# Shaping a nanobody interface against a PadR family regulator

The target is a PadR family transcriptional regulator from the Terrabacteria group.

Target sequence: MRKRGRMQLDEQYAIRLSRLIEPAVLYLLGTGAAAHGYDLLSEVNAMGLTETQVDPGAVYRVLRQLEGEGAVASTWDTSGGGPARRNYELTELGRARLASWVTVIARRAEAMQEFAKHAQELLDKG

Starting nanobody, numbered sequentially rather than by an antibody scheme: DVQLQASGGGSVQAGGSLRLSCVASQNITKFFIMGWYRQVPGSQRERVALISKVSVIYAGSVEGRFTISRDNAKNSIYLQMNNLKPEDSAVYYCRALWRPAYWGQGTQVTVSS

This is the structural model for those sequences.
């Protein structure tokens, strides 16, 4: 049972596409854009970091997790006349967490680009 | 700072077309996401279309009728609006996401039945 190699081989450098919702959310909040959950969804999808469009529930679950860990903070916004909405802000811990993600993502992206280059050259045989 | 200048609005009858332009004061390749939002008086701004280097996202109400595009050489994004309906009447704003998010001043679109 501890011999599930597929998960162990990926663990150091593995980035499951669904896990990229977290760094996307951290980044968007760090830009200072006032962030309600549904506004975040469209911007996460526009980044193109995930293979498919992200489920709205996934964004809300990530926000709740980050808040519980102290990476984001929220307040209720009752302005605007409709139902209250949560506004989220990035904390200093959240900034540090994003910095760690940047390192992991950058290294993975470089490896993927290098592989694609060599594979394309093989296919071209030119 | 970044300045965004939106233009191309106007009055048109239902079924007509308009093309909005947004010109940035800086190289738009710096921006992760750009897009168009719209607002009717008394309502919050709503997303119409977003564009990055790799993807485009539309609001369901405009999909198939509106096309967002990007021209890096002209530091511009565009919104081609076809088959316009009265419910498309709004002030249209362009937005650029970098640090921080920047908003244009808006351009009025009025669609009469």
């Amino acid at each position: 049972m501890r011999k599930r190699g597929r998960m162990q081989l990926d663990e150091q450098y593995a980035i499951r596409l669904s896990r990229l919702i977290e760094p996307a959310v951290l980044y968007l909040l760090g830009t200072g854009a006032a962030a309600h959950g549904y506004d975040l969804l469209s911007e996460v999808n526009a980044m193109g970091l995930t293979e498919t469009q992200v489920d709205p529930g996934a964004v809300y679950r990530v926000l709740r997790q980050l808040e519980g860990e102290g990476a984001v903070a929220s307040t209720w916004d009752t302005s605007g006349g409709g139902p209250a909405r949560r506004n989220y802000e990035l904390t200093e811990l959240g900034r540090a967490r994003l910095a760690s993600w940047v390192t992991v993502i950058a290294r993975r992206a470089e490896a993927m680009q290098e592989f694609a280059k060599h594979a394309q050259e093989l296919l071209d045989k030119g | 700072d970044v300045q965004l200048q939106a233009s191309g609005g106007g009055s048109v009858q239902a079924g007509g077309s308009l093309r909005l332009s947004c010109v940035a004061s800086q190289n738009i390749t710096k921006f992760f996401i750009m897009g168009w939002y719209r607002q009717v008086p008394g309502s919050q701004r709503e997303r119409v279309a977003l564009i990055s280097k790799v993807s485009v996202i539309y609001a369901g109400s405009v999909e198939g009728r509106f096309t967002i595009s990007r021209d890096n050489a002209k530091n511009s994004i565009y919104l081609q609006m076809n088959n316009l309906k009265p419910e498309d009447s709004a002030v249209y704003y362009c937005r650029a996401l970098w640090r921080p998010a920047y908003w244009g001043q808006g351009t009025q679109v009025t669609v009469s039945s």

All structures and binding effects described here are computed predictions, and none has been measured.

## CDR2 and the neighbouring binding face

According to the prediction, Lys53→Ala + Ser55→Ala makes the binder better at holding the target. In the binder's CDR2 loop, position 53 has no consistent contact before or after. Ser55 hydrogen-bonds to the backbone of target Ala46, near the end of a helix, whereas Ala55 rests against that residue. A small nonpolar contact may suit this spot, though either replacement could explain the gain. This design becomes the parent, the best so far, on which further replacements are made.

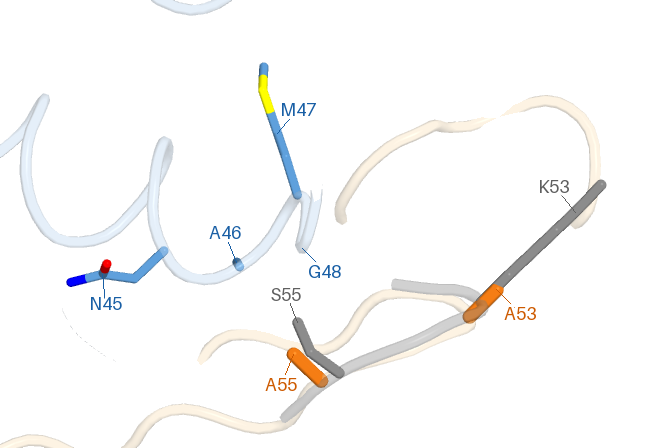
Ser55→Ala and Lys53→Ala, with old side chains in gray, new ones in orange, and target Asn45, Ala46, Met47 and Gly48 in blue. Here and below, any dashes link polar atoms that lie close in one sampled model; the text counts only contacts that most of the models share.

The binder bearing Phe32→Leu + Leu50→Ile + Leu97→Glu is predicted to stick far worse than the parent. In the parent, Phe32 lies against target Tyr27 and Met47, Leu50 against target Ser42, Glu43 and Ala46, and Leu97 against target Tyr27, Leu28 and Thr31. The new design cannot be placed reliably on the target. Burying a charged glutamate where leucine sat is one plausible cost.

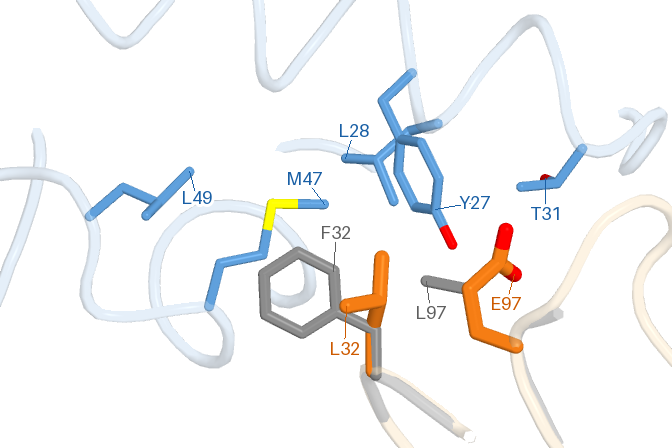
Leu97→Glu and Phe32→Leu overlaid on the parent's pose, with target Tyr27, Leu28, Thr31 and Met47.

Swapped into the parent, Ile33→Arg + Arg95→Trp + Ala101→Gly severely impairs predicted binding. The parent's Ile33 touches target Glu43 and Ala46, its Arg95 forms a salt bridge with that same glutamate, and its Ala101 shares a backbone hydrogen bond with target Thr31. No dependable bound structure emerges. Tryptophan cannot make a salt bridge, and an arginine at binder position 33 apparently does not compensate.

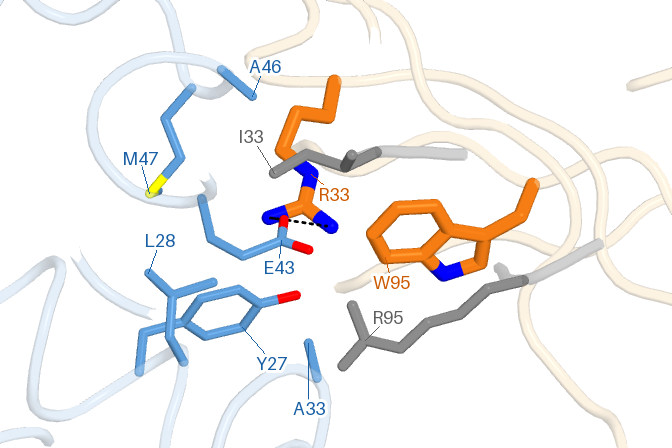
Ile33→Arg and Arg95→Trp, with target Ala33, Glu43, Ala46 and Met47.

Phe32→Trp + Leu50→Val + Ser52→Tyr is predicted to make the binder much worse at holding the target. Binder Ser52 normally hydrogen-bonds to the backbone of target Ala46, and tyrosine carries its hydroxyl much farther out. Tryptophan adds bulk beside target Tyr27 and Met47, while valine has less reach toward the helix. Poor fit is a reasonable guess, but the new contacts are too uncertain to confirm it.

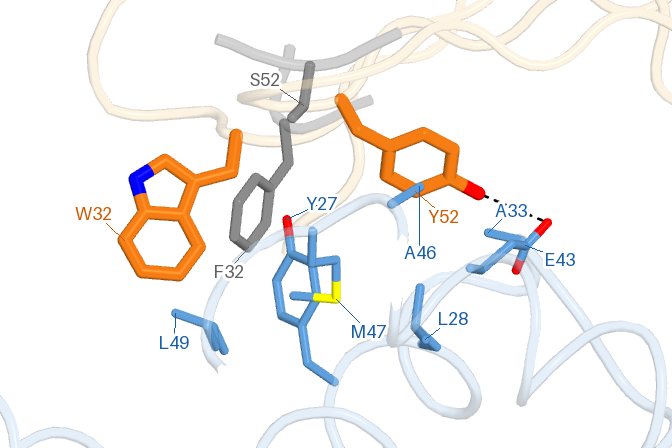
Phe32→Trp and Ser52→Tyr, with target Tyr27, Glu43, Ala46 and Met47.

## Around target Thr31 and Ala46

The binder bearing Ile57→Asn + Leu97→Thr + Ala101→Val is expected to stick better than the parent. Binder Asn57 keeps isoleucine's contact with target Ala46 and also reaches the polar Ser42. In CDR3, Thr97 retains target Thr31 but gives up Tyr27 and Leu28, and position 101 now leans on target Ala33, where its earlier contact was a backbone bond to Thr31. Elsewhere, binder Ile33 trades target Glu43 for Met47, and binder Val54 meets target Gly48. The gain cannot be assigned to one replacement, and all three enter the new parent.

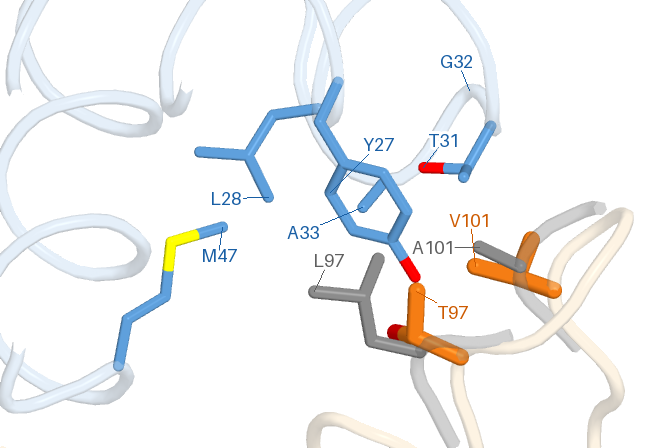
Leu97→Thr and Ala101→Val, with target Tyr27, Leu28, Thr31 and Ala33.

Introduced into this parent, Ile33→Tyr + Ala55→Ser + Thr97→Val sharply weakens computed binding. Binder Tyr33 keeps target Met47 and adds a hydrogen bond to Glu43. However, Ser55 only grazes target Ala46 and its neighbours, Val97 shifts from target Thr31 to Tyr27 and Ala33, and binder Asn57 loses target Ser42. The larger ring may unsettle the surrounding fit; a new hydrogen bond does not guarantee a better interface.

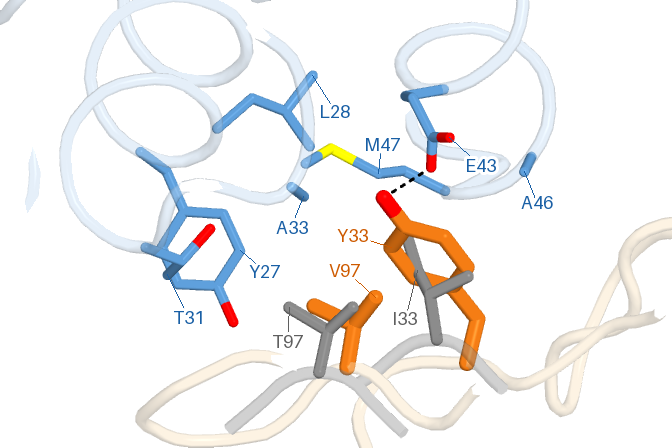
Ile33→Tyr and Thr97→Val, with target Tyr27, Thr31, Ala33, Glu43 and Met47.

According to the prediction, Phe32→Ile + Asn57→Phe leaves the binder far worse at holding the target. Isoleucine branches close to the backbone and may cover target Tyr27 and Met47 poorly, while phenylalanine puts a large ring where asparagine fitted against target Ser42 and Ala46. Without a trustworthy bound structure, either remains a suspect.

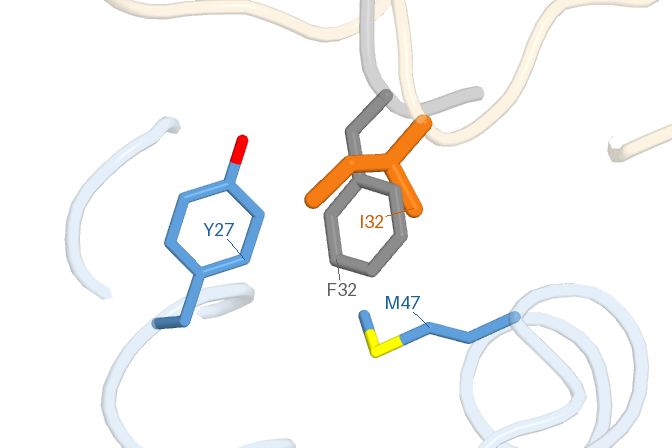
Phe32→Ile, with target Tyr27 and Met47.

The binder bearing Ala55→Ser + Pro100→Thr is predicted to stick about as well as the parent, which is kept. Ser55 stays against target Ala46 and adds a hydrogen bond to the backbone of target Asn45. Binder position 100 only brushes target Thr31 either way. Since serine is tolerated here, Tyr33 or Val97 more likely caused the loss in the earlier design containing Ala55→Ser.

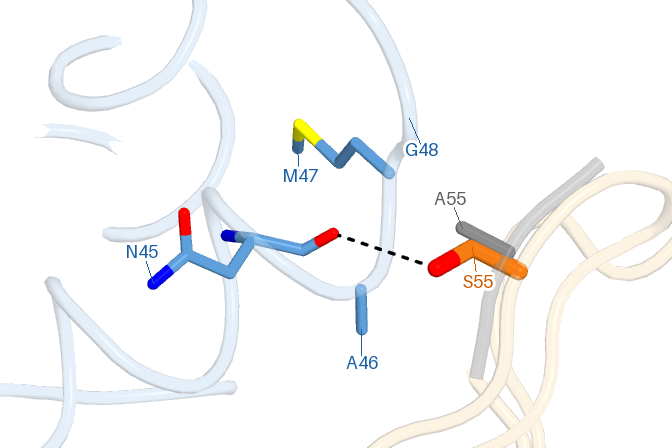
Ala55→Ser, with target Asn45, Ala46, Met47 and Gly48.

## The target's Tyr27 and Met47 patch and the adjoining helix

Swapped into the parent, Phe32→Ile + Leu50→Ser + Thr97→Asp greatly impairs modelled binding. The binder finds no convincing position, so any explanation rests on the old contacts. Serine would remove much of leucine's cover over target Ser42, Glu43 and Ala46, aspartate would bring a charge beside target Thr31, and isoleucine again replaces the ring facing target Tyr27 and Met47.

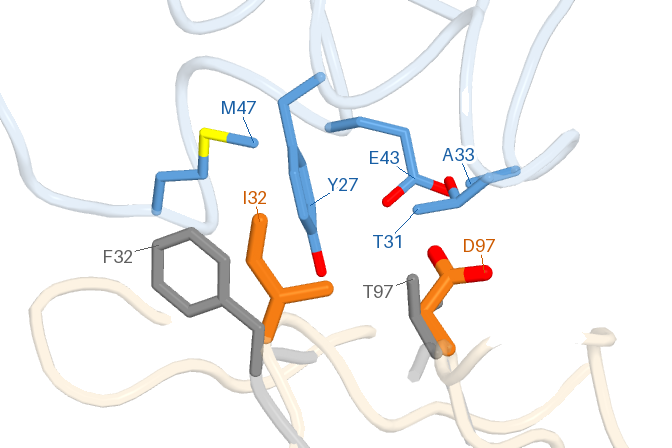
Phe32→Ile and Thr97→Asp overlaid on the parent's pose, with target Tyr27, Thr31, Ala33 and Met47.

Phe32→Ser + Leu50→Gln + Ser52→Asn makes the binder's predicted hold much weaker. Hydrophobic side chains that met target Tyr27, Met47 and Ala46 become polar, and the serine bonded to the target backbone gives way to a longer residue. Polar groups are costly to strip of water unless they find partners, which may explain the loss, although the bound arrangement is unresolved.

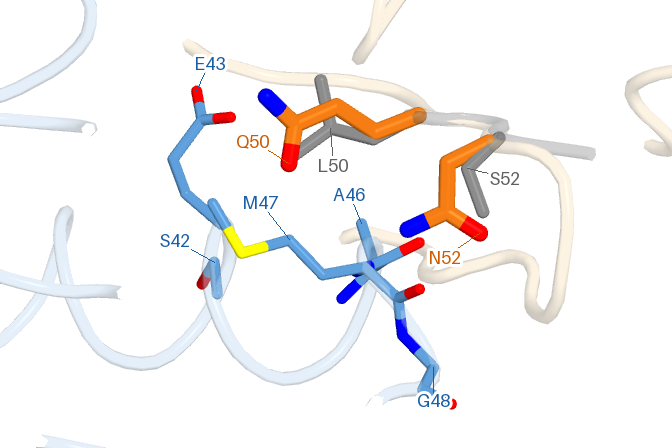
Leu50→Gln and Ser52→Asn overlaid on the parent's pose, with target Ser42, Glu43, Ala46 and Met47.

The binder bearing Phe32→Tyr + Leu50→Phe is computed to stick far worse than the parent. Both new side chains touch the same target residues as the old ones. The losses appear nearby: binder Tyr37 no longer hydrogen-bonds to target Glu43, and binder Asn57 leaves target Ser42. Extra bulk may push these neighbours off the helix, so even conservative replacements deserve a look beyond their own contacts.

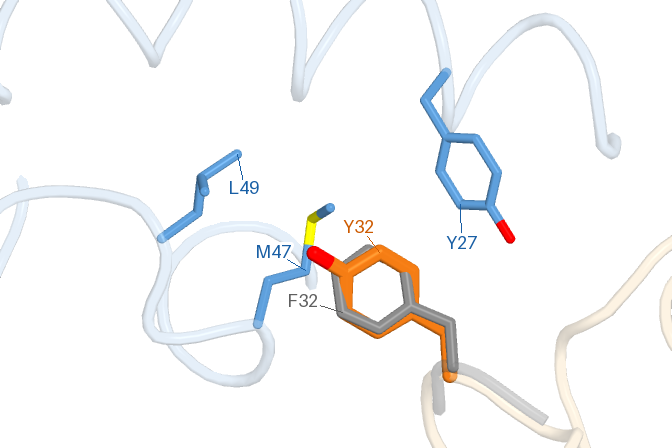
Phe32→Tyr, with target Tyr27, Met47 and Leu49.

Placed in the parent, Phe32→Met + Ala55→Asn + Pro100→Glu boosts predicted binding. Met32 still meets target Tyr27 and Met47, now with a flexible hydrophobic chain that may adapt to them more easily. Asn55 exchanges contact with target Ala46 for a hydrogen bond to the Asn45 backbone, while Glu100, like proline, hardly reaches target Thr31. Binder Ile33 regains target Glu43, and binder Ser52 now touches target Met47 and bonds to its backbone. This suggests snugger seating, though no replacement can take sole credit. The design becomes the parent.

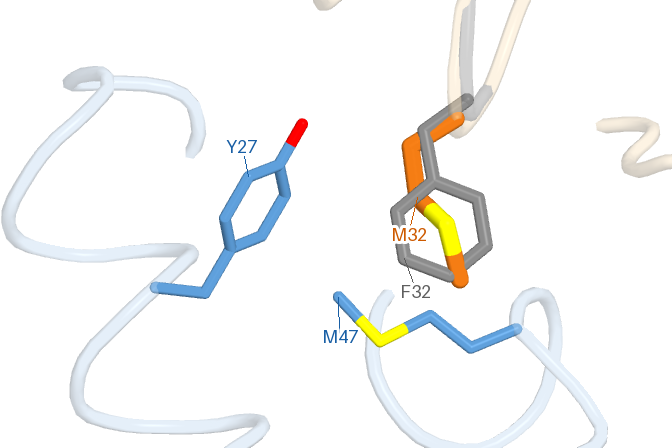
Phe32→Met, with target Tyr27 and Met47.

## The interface rim and the contacts around target Glu43

According to the prediction, Asn55→Ala + Arg99→Thr makes the binder no better or worse at holding the target, so the parent stays. Ala55 returns to target Ala46 in place of the bond to Asn45. Binder Arg99 only skims target Thr31, and threonine only skims target Gly30 and Thr31. The Asn55 hydrogen bond therefore seems dispensable.

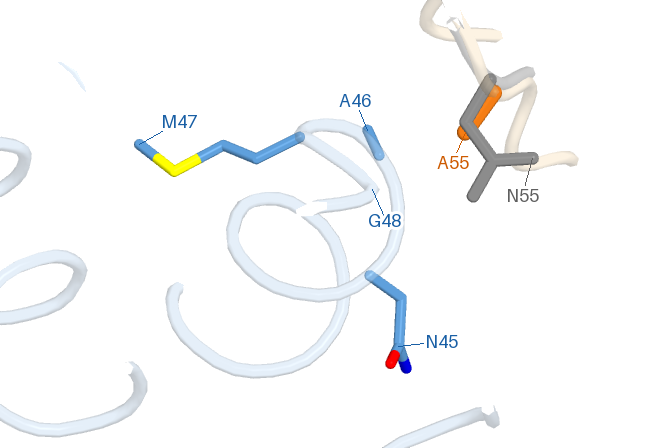
Asn55→Ala, with target Asn45, Ala46, Met47 and Gly48.

The binder bearing Thr29→Ser + Ile33→Leu + Arg99→Thr is expected to stick about as well as the parent. Binder position 29 makes no lasting contact in either form, and 99 remains peripheral. Leu33 preserves isoleucine's contacts with target Glu43 and Met47 and adds Ala46, without evident benefit.

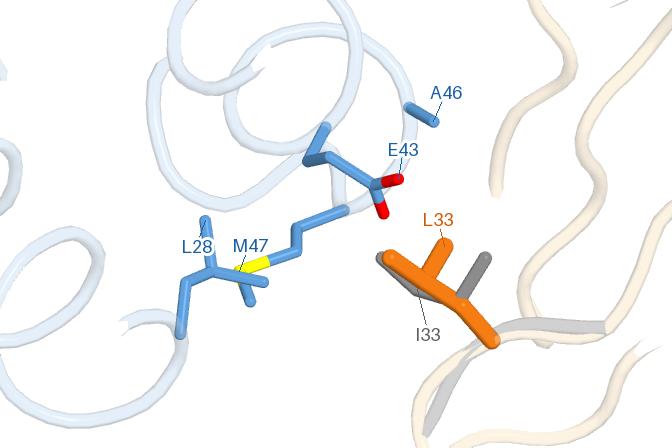
Ile33→Leu, with target Leu28, Glu43, Ala46 and Met47.

Swapped into the parent, Ile33→Leu + Asn55→Ala leaves computed binding essentially unaltered. Both new side chains touch target Ala46, while the hydrogen bonds from binder Asn55 and Ser52 to the backbones of target Asn45 and Met47, respectively, disappear. Added packing may offset those bonds, or neither may matter much.

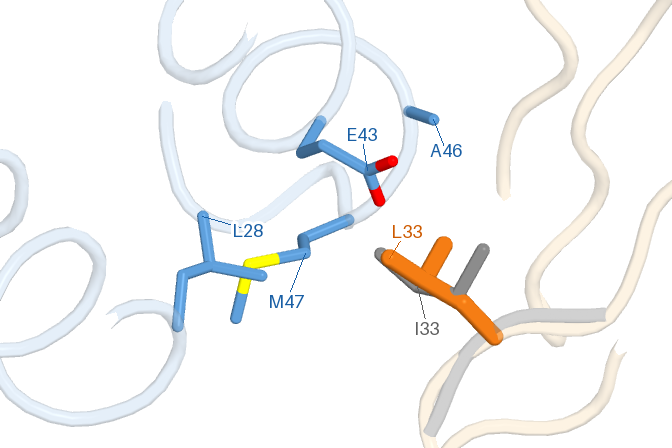
Ile33→Leu, shown among target Leu28, Glu43, Ala46 and Met47.

Ile33→Leu + Asn55→Ala + Arg99→Thr makes little difference to the binder's predicted hold. Leu33 and Ala55 again meet target Ala46, the bond to target Asn45 is lost, and Thr99 stays at the fringe. Combining these replacements reveals no hidden cooperation.

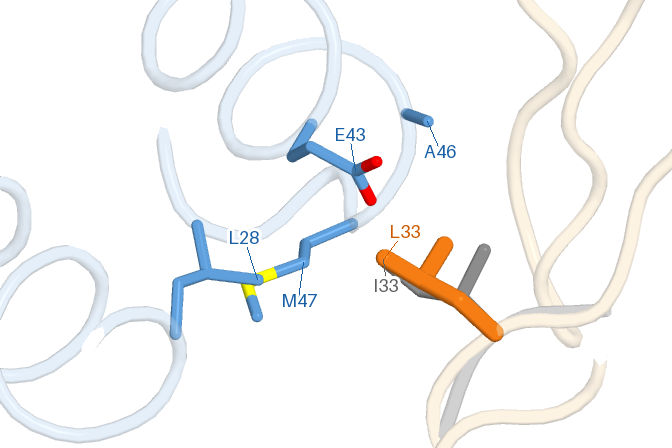
Target Leu28, Glu43, Ala46 and Met47 around the binder's Ile33→Leu.

The binder bearing just Ile33→Leu + Arg99→Thr is modelled as sticking about as well as the parent. Leu33 spans target Glu43, Ala46 and Met47, and Thr99 scarcely engages the target. Leucine and isoleucine, alike in size and hydrophobicity, appear interchangeable here. None of these equivalent designs is carried forward.

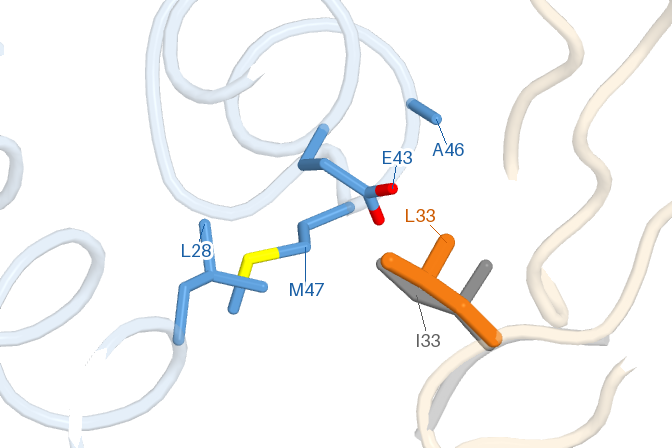
The Ile33→Leu replacement beside target Leu28, Glu43, Ala46 and Met47.

Introduced into the parent, Ile33→Leu + Arg95→Gly drastically impairs predicted binding, leaving no credible bound structure. Because Leu33 is repeatedly tolerated, the evidence points to Gly95. The parent's Arg95 pairs its positive charge with target Glu43 and hydrogen-bonds to the backbone of target Ala33. Glycine offers neither side-chain interaction and may also loosen the base of CDR3.

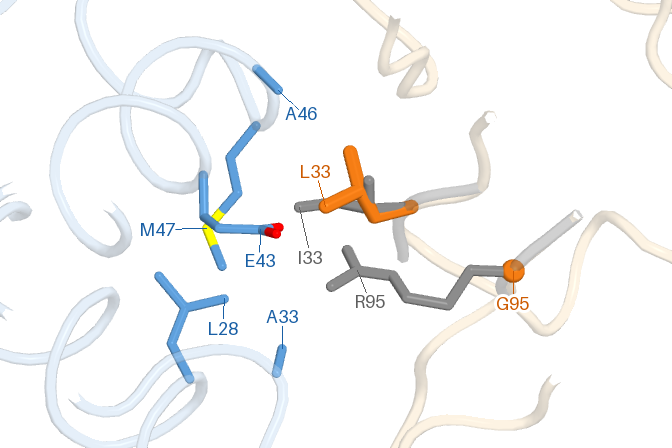
Ile33→Leu and Arg95→Gly overlaid on the parent's pose, with target Ala33, Glu43, Ala46 and Met47.

According to the prediction, Asn55→His + Arg95→Ser + Arg99→Asn makes the binder far worse at holding the target. Its placement is uncertain, but serine is too short and lacks the charge to replace arginine against target Glu43. Binder positions 55 and 99 tolerate other replacements, so the missing salt bridge is the likeliest cause, though histidine could also fit poorly beside target Asn45.

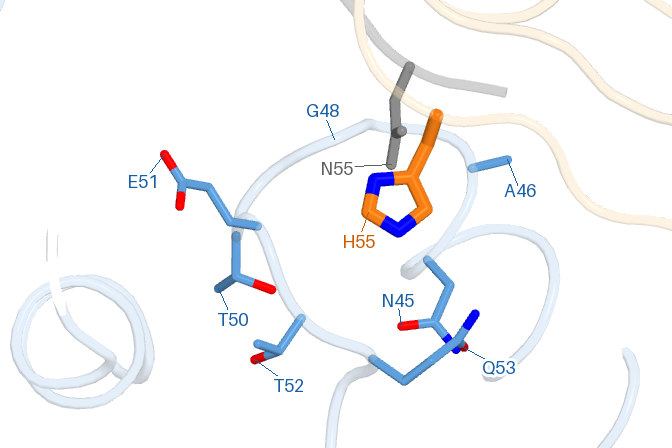
Asn55→His, with target Asn45, Ala46, Gly48 and Thr50.

## The whole interface

The best design overall is the parent established by Phe32→Met + Ala55→Asn + Pro100→Glu. Relative to the start, it carries Phe32→Met + Lys53→Ala + Ser55→Asn + Ile57→Asn + Leu97→Thr + Pro100→Glu + Ala101→Val. It is predicted to bind far better than the starting nanobody, with moderate confidence in the modelled interface.

Its sequence: DVQLQASGGGSVQAGGSLRLSCVASQNITKFMIMGWYRQVPGSQRERVALISAVNVNYAGSVEGRFTISRDNAKNSIYLQMNNLKPEDSAVYYCRATWREVYWGQGTQVTVSS

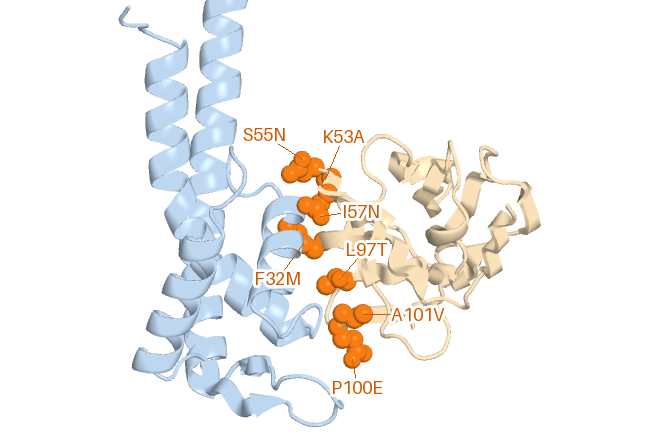
The final complex, with the target in pale blue, the binder in pale orange and side chains that differ from the start as orange spheres.

The predictions favor a binder that satisfies target Glu43 and fits closely along its helix. That means keeping binder Arg95 for the salt bridge, Tyr37 for a hydrogen bond to the same glutamate, and the untested Arg47 against target Ser42. Binder Leu50 and the small Ser52 are also worth keeping: every design replacing them fares far worse, although other replacements always accompany them.

Against target Tyr27 and Met47, the predictions favor methionine at binder position 32, with phenylalanine workable, and isoleucine or leucine next door at 33. Binder Asn57, Thr97 and Val101 are favored as a group, placing modest side chains against target Ser42, Thr31 and Ala33. Binder position 55 accepts alanine, serine or asparagine, and the peripheral positions 29, 53, 99 and 100 tolerate some variation. The changes to avoid, on these predictions, are removing Arg95 and combinations that crowd binder positions 32, 33, 50, 52 or 57, make 32 and 50 polar, or put an acidic residue at 97.